User: The target is the translesion error-prone DNA polymerase V autoproteolytic subunit from Bacteroidales, or possibly one domain of it.

Target sequence: MAVEGIHAGFPSPAQNYMEPCIDLNRELVRHPAATFYGRVVGDSMTDAGVEEGDILVIDRSIEAADGDMCVCFVDGEFTLKYLSFKDPGHLNLVPANDAYPVIEITDASSFSVWGVVTYVIKKVRRK

Starting minibinder: MELSAYNLESDDDDEVTIYILEDEDGYPIYEARRYKDGEETVREITILEFILLLMEFEPDAAENEDGNILFKLIR

Here is the predicted structure of the unmutated complex.
């Protein structure tokens, strides 16, 4: 039992081999004042590997670009989708699940990008 | 220095609040503060422990003026 817990970094026997420790806090939190967390509810992004119960790491300082996975605020509700700007003047929210429709954002929509998803944390072992 | 606070509750009168503080380099430090029987205990936790707590508990969307929030996502 030479392995220390994750919360002290990852000092391991590999330090005798001069390898750097992984610091998850620095890897996941690039803009601390703009970093937020969300829990996934629903299944509209399962083909992207995002499932209910996963934790999203969200950065509100990033300007969303075509193809980004974003937490969006649409007509009073948060939703998780890909953004698509492929056609000028057309903004679409694209699910990663064929069972869900693409949502076109129109002038009638109340819409904003709340933040860009940078990481998805998944607990693989259910027990 | 304090960035945000999250309140996490259990069924047994145990209330845990997570405070997100800032170190000298601007990176977050997570402290779990528990109030039980009129006593406060404070323990620094890692980001992984924090994330695991977010997965285990069902907090209300804990919100602060500048802080991190938990929310439900809709299909």
């Amino acid at each position: 039992m030479a392995v220390e817990g994750i919360h002290a970094g990852f000092p391991s026997p590999a330090q005798n081999y001069m390898e750097p420790c992984i610091d998850l806090n620095r890897e996941l939190v690039r803009h601390p004042a703009a970093t937020f967390y969300g829990r996934v509810v629903g299944d509209s992004m399962t083909d992207a590997g995002v499932e209910e119960g996963d934790i999203l790491v969200i950065d509100r300082s990033i300007e969303a670009a075509d193809g980004d996975m974003c937490v969006c605020f649409v007509d009073g509700e948060f939703t998780l989708k890909y953004l698509s700007f492929k056609d000028p003047g057309h903004l679409n929210l694209v699910p990663a699940n064929d069972a869900y429709p693409v949502i076109e954002i129109t002038d009638a929509s109340s819409f904003s990008v709340w933040g860009v998803v940078t990481y998805v944390i998944k607990k693989v072992r259910r027990k | 220095m304090e960035l945000s606070a999250y309140n996490l509750e259990s069924d047994d009168d145990d209330e845990v609040t997570i405070y997100i503080l800032e170190d000298e380099d601007g990176y977050p430090i997570y402290e779990a503060r528990r109030y039980k029987d009129g006593e406060e205990t404070v323990r620094e936790i890692t980001i992984l422990e924090f994330i695991l707590l977010l997965m285990e508990f069902e907090p209300d969307a804990a919100e602060n003026e500048d802080g991190n929030i938990l929310f439900k996502l809709i299909r």

All structures and binding effects here are computed predictions, with no experimental test behind them.

What does R75P do to the binder?

Expert: It scores about level with the starting design, which remains the incumbent. R75, the binder's last residue, only grazes the target's V41, G42, S44, T79 and K81, and proline makes no lasting contact. Elsewhere, binder Y6 settles against target Y37. The arginine side chain seems to contribute little.

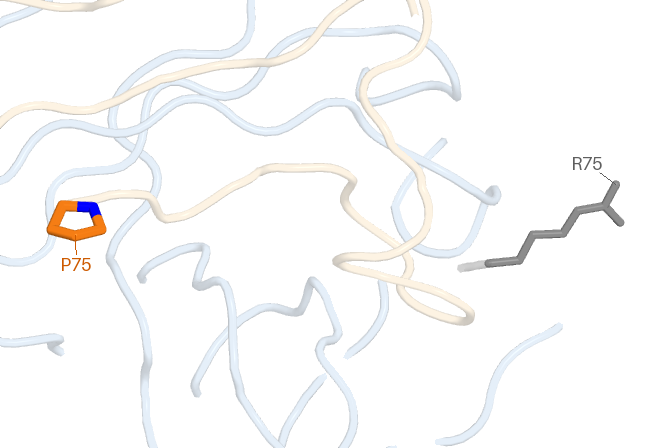
R75P, with the old binder overlaid on the new pose and no target residue near enough to draw; close-ups show old side chains in gray, new ones in orange and target residues in blue. Here and below, any dashes link polar atoms that lie close in one sampled model; some don't hold up in repeat predictions, and the text doesn't count them.

User: How about Y27R, L54H and M55L together?

Expert: This variant scores below the incumbent. Originally, binder Y27 lies against target R26, while L54 and M55 on the binder's helix cover the target's Y37, I55, I121 and K123. The variant cannot be placed reliably, so its contacts are unknown. A polar histidine may suit that largely nonpolar patch poorly, but no swap is isolated.

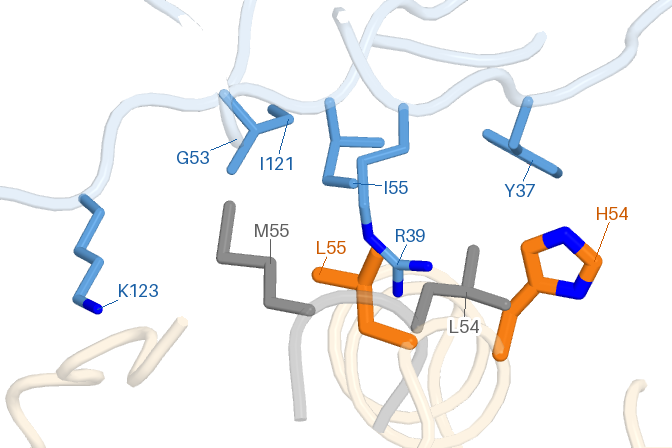
M55L and L54H, with target Y37, R39, I55, I121 and K123.

User: What happens with L48M?

Expert: The score is essentially unchanged, so the swap is dropped. On the helix, L48 has no stable partner, whereas methionine reaches target L24. Binder L70 also meets target F36. Neither added contact brings a clear predicted benefit.

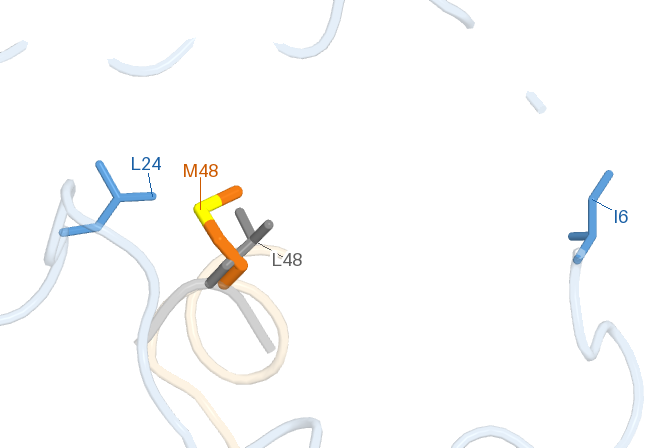
L48M beside target I6 and L24.

User: And E49P with I51L?

Expert: The pair scores below the incumbent. Binder E49 has no consistent contact, while I51 rests on the target's I55 and I121. With no dependable model of the new complex, the cause is a guess: proline could disrupt the helix, or leucine could fit the hydrophobic patch less well.

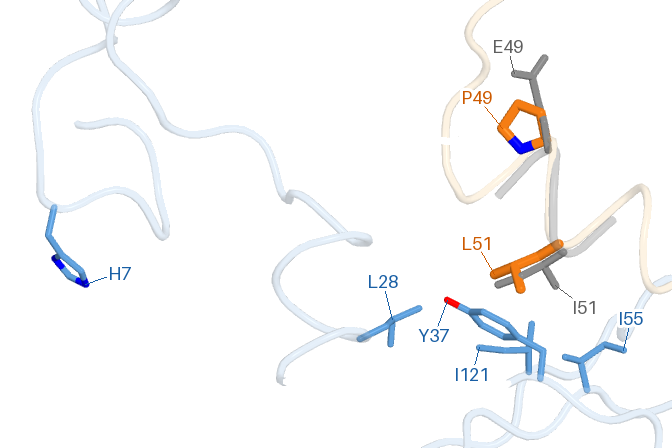
I51L and E49P, with target H7, L28, Y37, I55 and I121.

User: What about L48D and R75K?

Expert: They roughly tie with the incumbent, which stays. Binder position 48 lacks a steady partner as either leucine or aspartate, probably explaining why a charge is tolerated. K75, like the arginine, only skims the target around V41 and T79. Binder Y6 gains contact with target Y37, while binder I47 loses target L28.

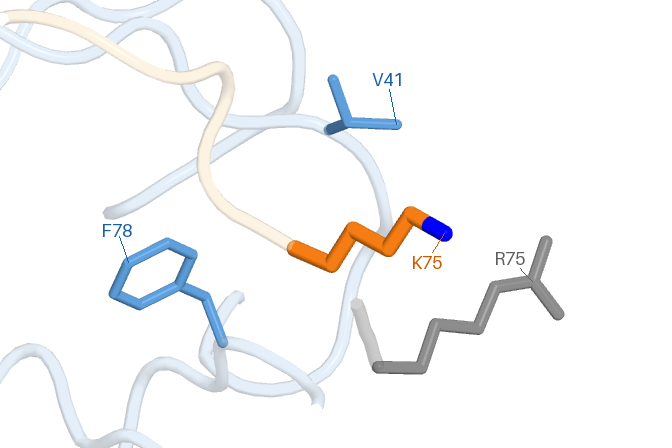
R75K near target V41 and F78, with the old binder overlaid on the new pose.

User: How does L54I fare?

Expert: It scores below the incumbent. Binder L54 nestles against the target's Y37 and I55 and makes a backbone hydrogen bond to its R39. The isoleucine variant yields no trustworthy arrangement. Since both residues are hydrophobic and equal in size, shape probably matters: isoleucine branches nearer the backbone and is less comfortable in a helix.

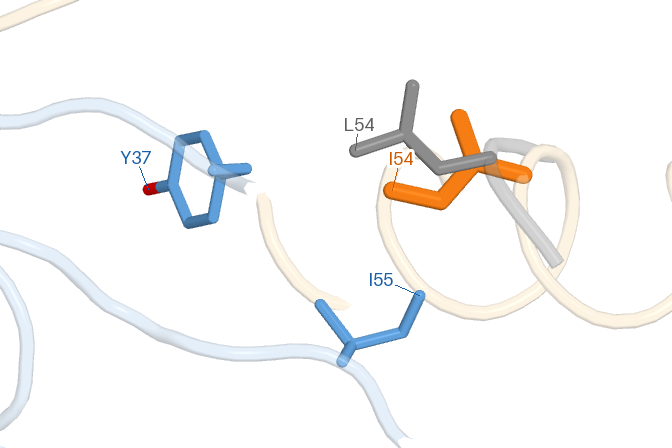
L54I with target Y37 and I55.

User: What do F71P and L73K do?

Expert: This variant scores far above the incumbent and replaces it. Both swaps lie in the binder's C-terminal loop. F71 contacts the target's G38, I58 and W114; proline keeps W114 and trades the others for target V71 and F78. L73 only brushes the target, whereas K73 lies against target V41.

Elsewhere, binder Y27 gains a hydrogen bond to target D23 and binder Y6 meets target Y37, although the binder's Y30 and F57 lose their hydrogen bonds to target Y37 and R39. Proline may stiffen the tail while presenting its ring to aromatic side chains, but the credit belongs to the pair.

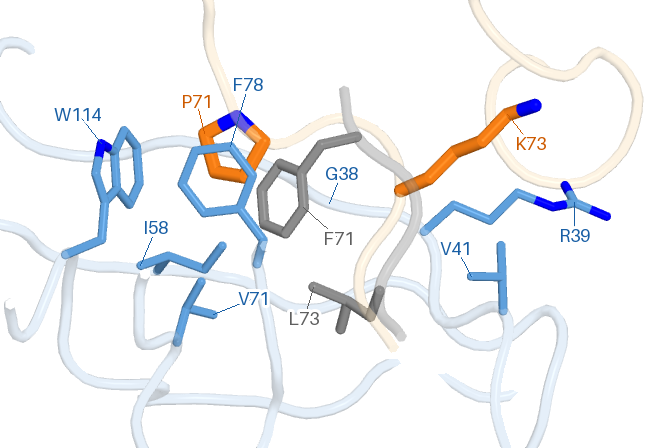
F71P and L73K among target G38, V41, I58, V71, F78 and W114.

User: On that background, what about L52I, M55K and N64D?

Expert: Together they score below the incumbent. Binder M55 spans the target's I55, I121, K122 and K123. Lysine hydrogen-bonds to the backbone of target G53 but gives up I121, K122 and a backbone bond to R39. I52 loses the leucine's faint touch on target K123, and D64 mostly leaves target F36, where N64 rested. Reduced packing and a positive charge near target lysines are plausible costs.

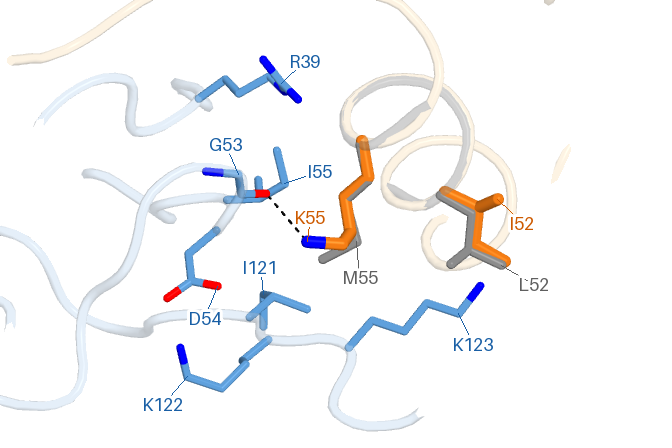
M55K and L52I, with target G53, I55, I121, K122 and K123.

User: And P28L with E58D?

Expert: That combination scores far below the incumbent. P28, on the binder's third strand, fits against the target's N25, V29 and P32. Leucine keeps the backbone hydrogen bond to N25 but stops packing against it, and neighboring binder Y27 loses its packing with target D23. Binder residue 58 forms a salt bridge to target R39 either way. Leucine may be too bulky here, though these modest changes hardly explain so large a drop.

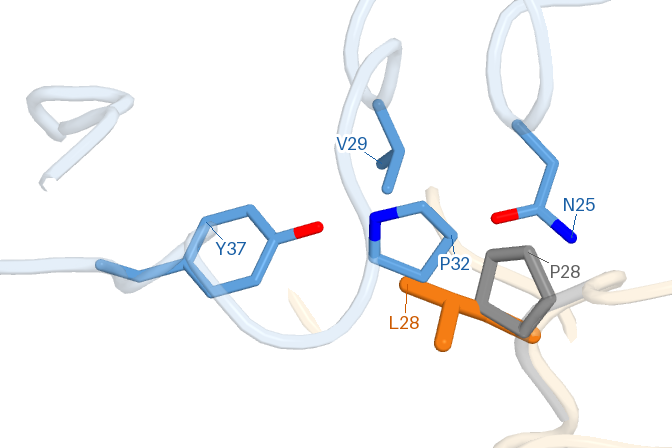
P28L with target N25, V29, P32 and Y37.

User: What is the effect of I20G?

Expert: The score falls far below the incumbent's. I20, on the binder's second strand, leans on target Y37, and glycine has no side chain to do so. Binder Y30 leaves target N25 and hydrogen-bonds to Y37 instead. New contacts with target F36 and P32 do not compensate. Glycine probably both uncovers the tyrosine and loosens the binder's sheet.

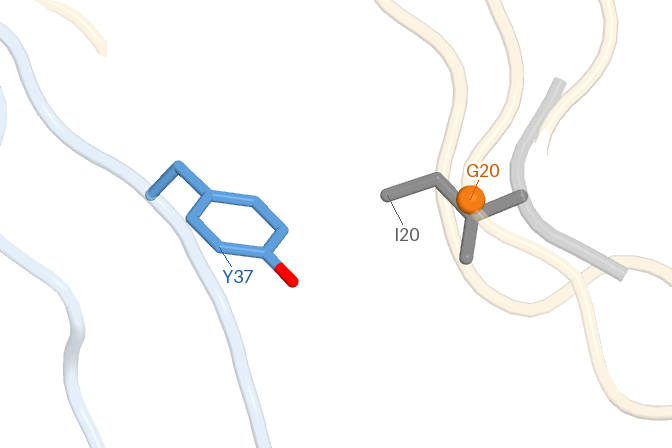
I20G next to target Y37.

User: How do E22M, E56D and P59I come out?

Expert: They score above the incumbent, and all three carry forward. M22 sits against target P32, which E22 scarcely reached. I59 lies along target R39, where P59 had no stable contact, and binder F57 regains its backbone hydrogen bond to that arginine. D56 merely shifts a glancing touch from target R39 to K123. The added nonpolar contact may outweigh a new drawback, the positive charge of binder K73 approaching target R39.

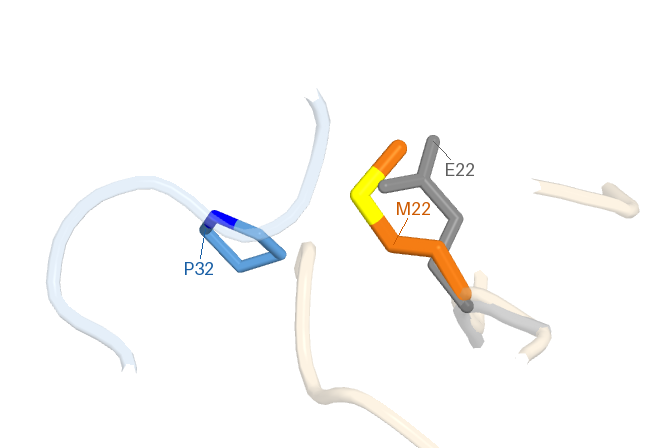
E22M next to target P32.

User: What about K72S?

Expert: It scores above the incumbent and takes its place. Both lysine and serine at this loop position pair backbone to backbone with target R39. What disappears is the close approach between binder K73 and that arginine. Removing a positive charge from the tail plausibly eases repulsion while preserving the main-chain bond.

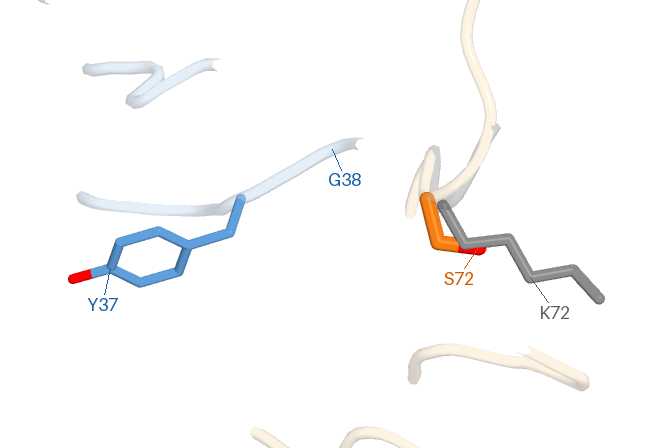
K72S with target Y37 and G38.

User: And D13N with M55F?

Expert: There is no real change in score, and neither is kept. Binder position 13 has no lasting target contact either way. F55 covers the same target residues as methionine: I55, I121, K122 and K123. Binder D56 gains a salt bridge to target K123, while the binder's I51 and I59 lose target I55 and R39, respectively. Position 55 apparently accepts another large hydrophobic residue.

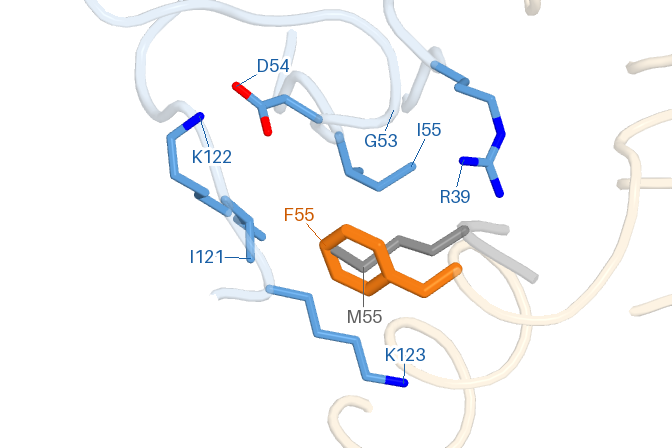
M55F among target R39, I55, I121, K122 and K123.

User: What comes of P28L, I47V and L52A?

Expert: This variant scores far below the incumbent. L28 keeps the proline's packing partners but loses the backbone hydrogen bond to target N25. The shorter V47 no longer reaches target L28, and A52 gives up target K123. Binder Y27 also loses its hydrogen bond to target D23, and gains elsewhere fail to compensate. Both variants containing P28L drop sharply, which casts suspicion on it without isolating it.

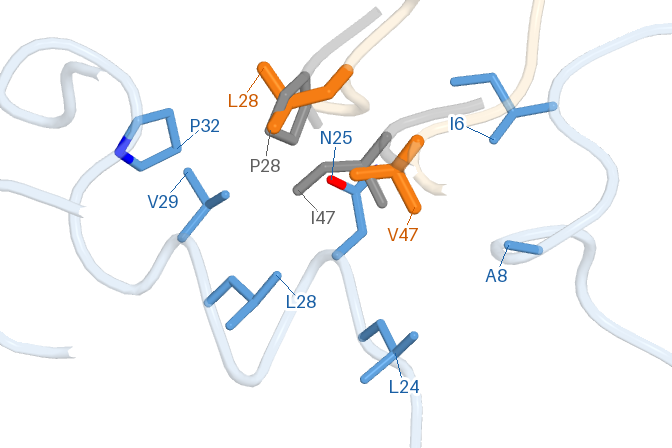
P28L and I47V, with target L24, N25, L28, V29 and P32.

User: How about M22W and K73R?

Expert: The two score below the incumbent. M22 by now touches target P32 only lightly, while tryptophan spreads over target P32 and A33. R73 rests on target V41 just as lysine does. The contacts do not explain the decline.

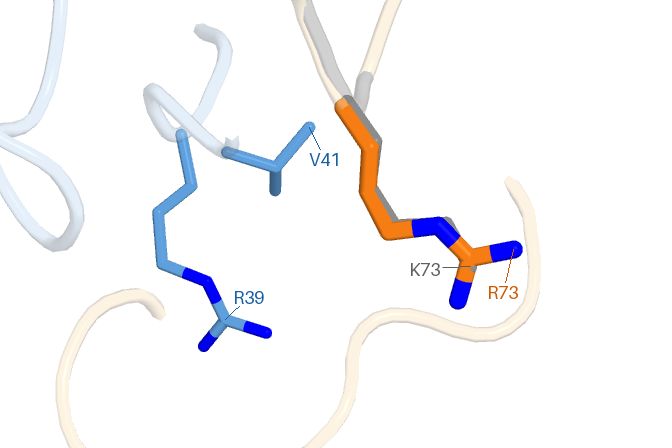
K73R beside target R39 and V41.

User: What does I47L do?

Expert: It scores on a par with the incumbent, so isoleucine stays. From the helix, leucine keeps the target's L24, N25 and L28 and adds its Y37. This site seems to accept either branching pattern, unlike binder position 54.

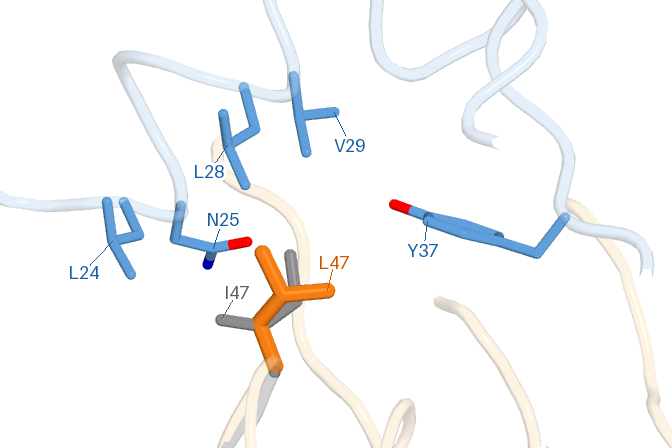
I47L among target L24, N25, L28, V29 and Y37.

User: And I59P?

Expert: Restoring the original proline scores below the incumbent. Both residues contact target R39 here, but with proline, binder F57 loses its backbone hydrogen bond to that arginine, even as the binder's M55 gains one and its E58 packs against it. This single swap supports a contribution from I59 to the earlier three-swap gain, perhaps through the shape of the nearby backbone.

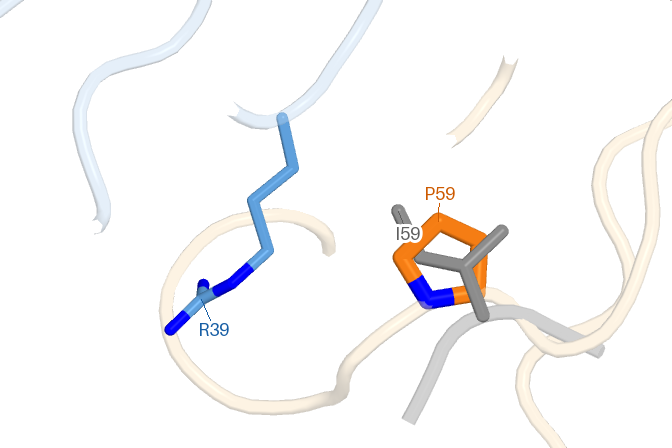
I59P next to target R39.

User: What about P28A with L52D?

Expert: The variant scores about even with the incumbent and is not adopted. A28 retains the backbone hydrogen bond to target N25 but sheds the proline's packing, while D52 replaces packing against target K123 with a salt bridge. Binder Y27 loses its hydrogen bond to target D23, and binder Y30 gains one to target Y37. Either a small residue is tolerated at binder position 28, or the gains mask its cost.

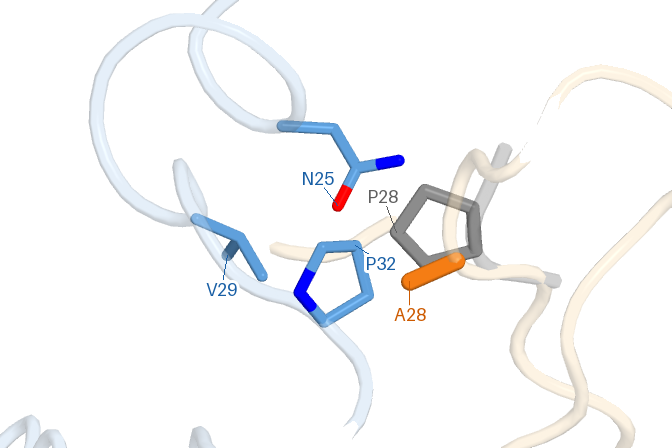
P28A with target N25, V29 and P32.

User: Which design is best overall?

Expert: The incumbent carrying E22M, E56D, P59I, F71P, K72S and L73K. It scores far above the starting design, and its interface is predicted with confidence.

Final sequence: MELSAYNLESDDDDEVTIYILMDEDGYPIYEARRYKDGEETVREITILEFILLLMDFEIDAAENEDGNILPSKIR

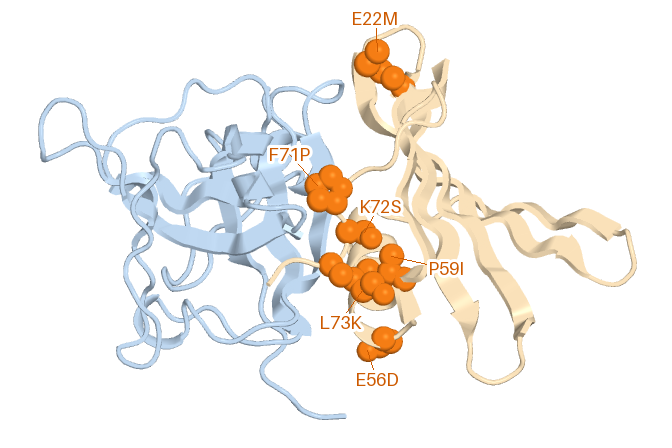
The whole final complex, with the target in pale blue, the binder in pale orange and side chains that differ from the start as orange spheres.

User: What does this target want from a binder?

Expert: The predictions favor a hydrophobic helix face, with the binder's I47, F50, I51, L54 and M55 covering the target's L24, L28, Y37, I55 and I121. Binder position 47 tolerates leucine and 55 phenylalanine, but 54 does best as leucine among the residues tried. On the binder's sheet, they favor I20 against target Y37, Y27 and Y30 hydrogen-bonding to target D23 and N25, and a compact residue at 28.

Around target R39, the preferred binder offers an acidic E58, a nonpolar I59 and a neutral S72. Its tail sets P71 against target F78 and W114 and K73 against target V41, while its I74 fills a hydrophobic patch and pairs with the backbone of target R39 and V41. The side chains at binder positions 48 and 75 appear to matter little.

The predictions disfavor glycine at binder position 20, isoleucine at 54 and proline at 59. Less certainly, since these swaps come only in combinations, they also argue against leucine at 28, proline in the helix and lysine at 55.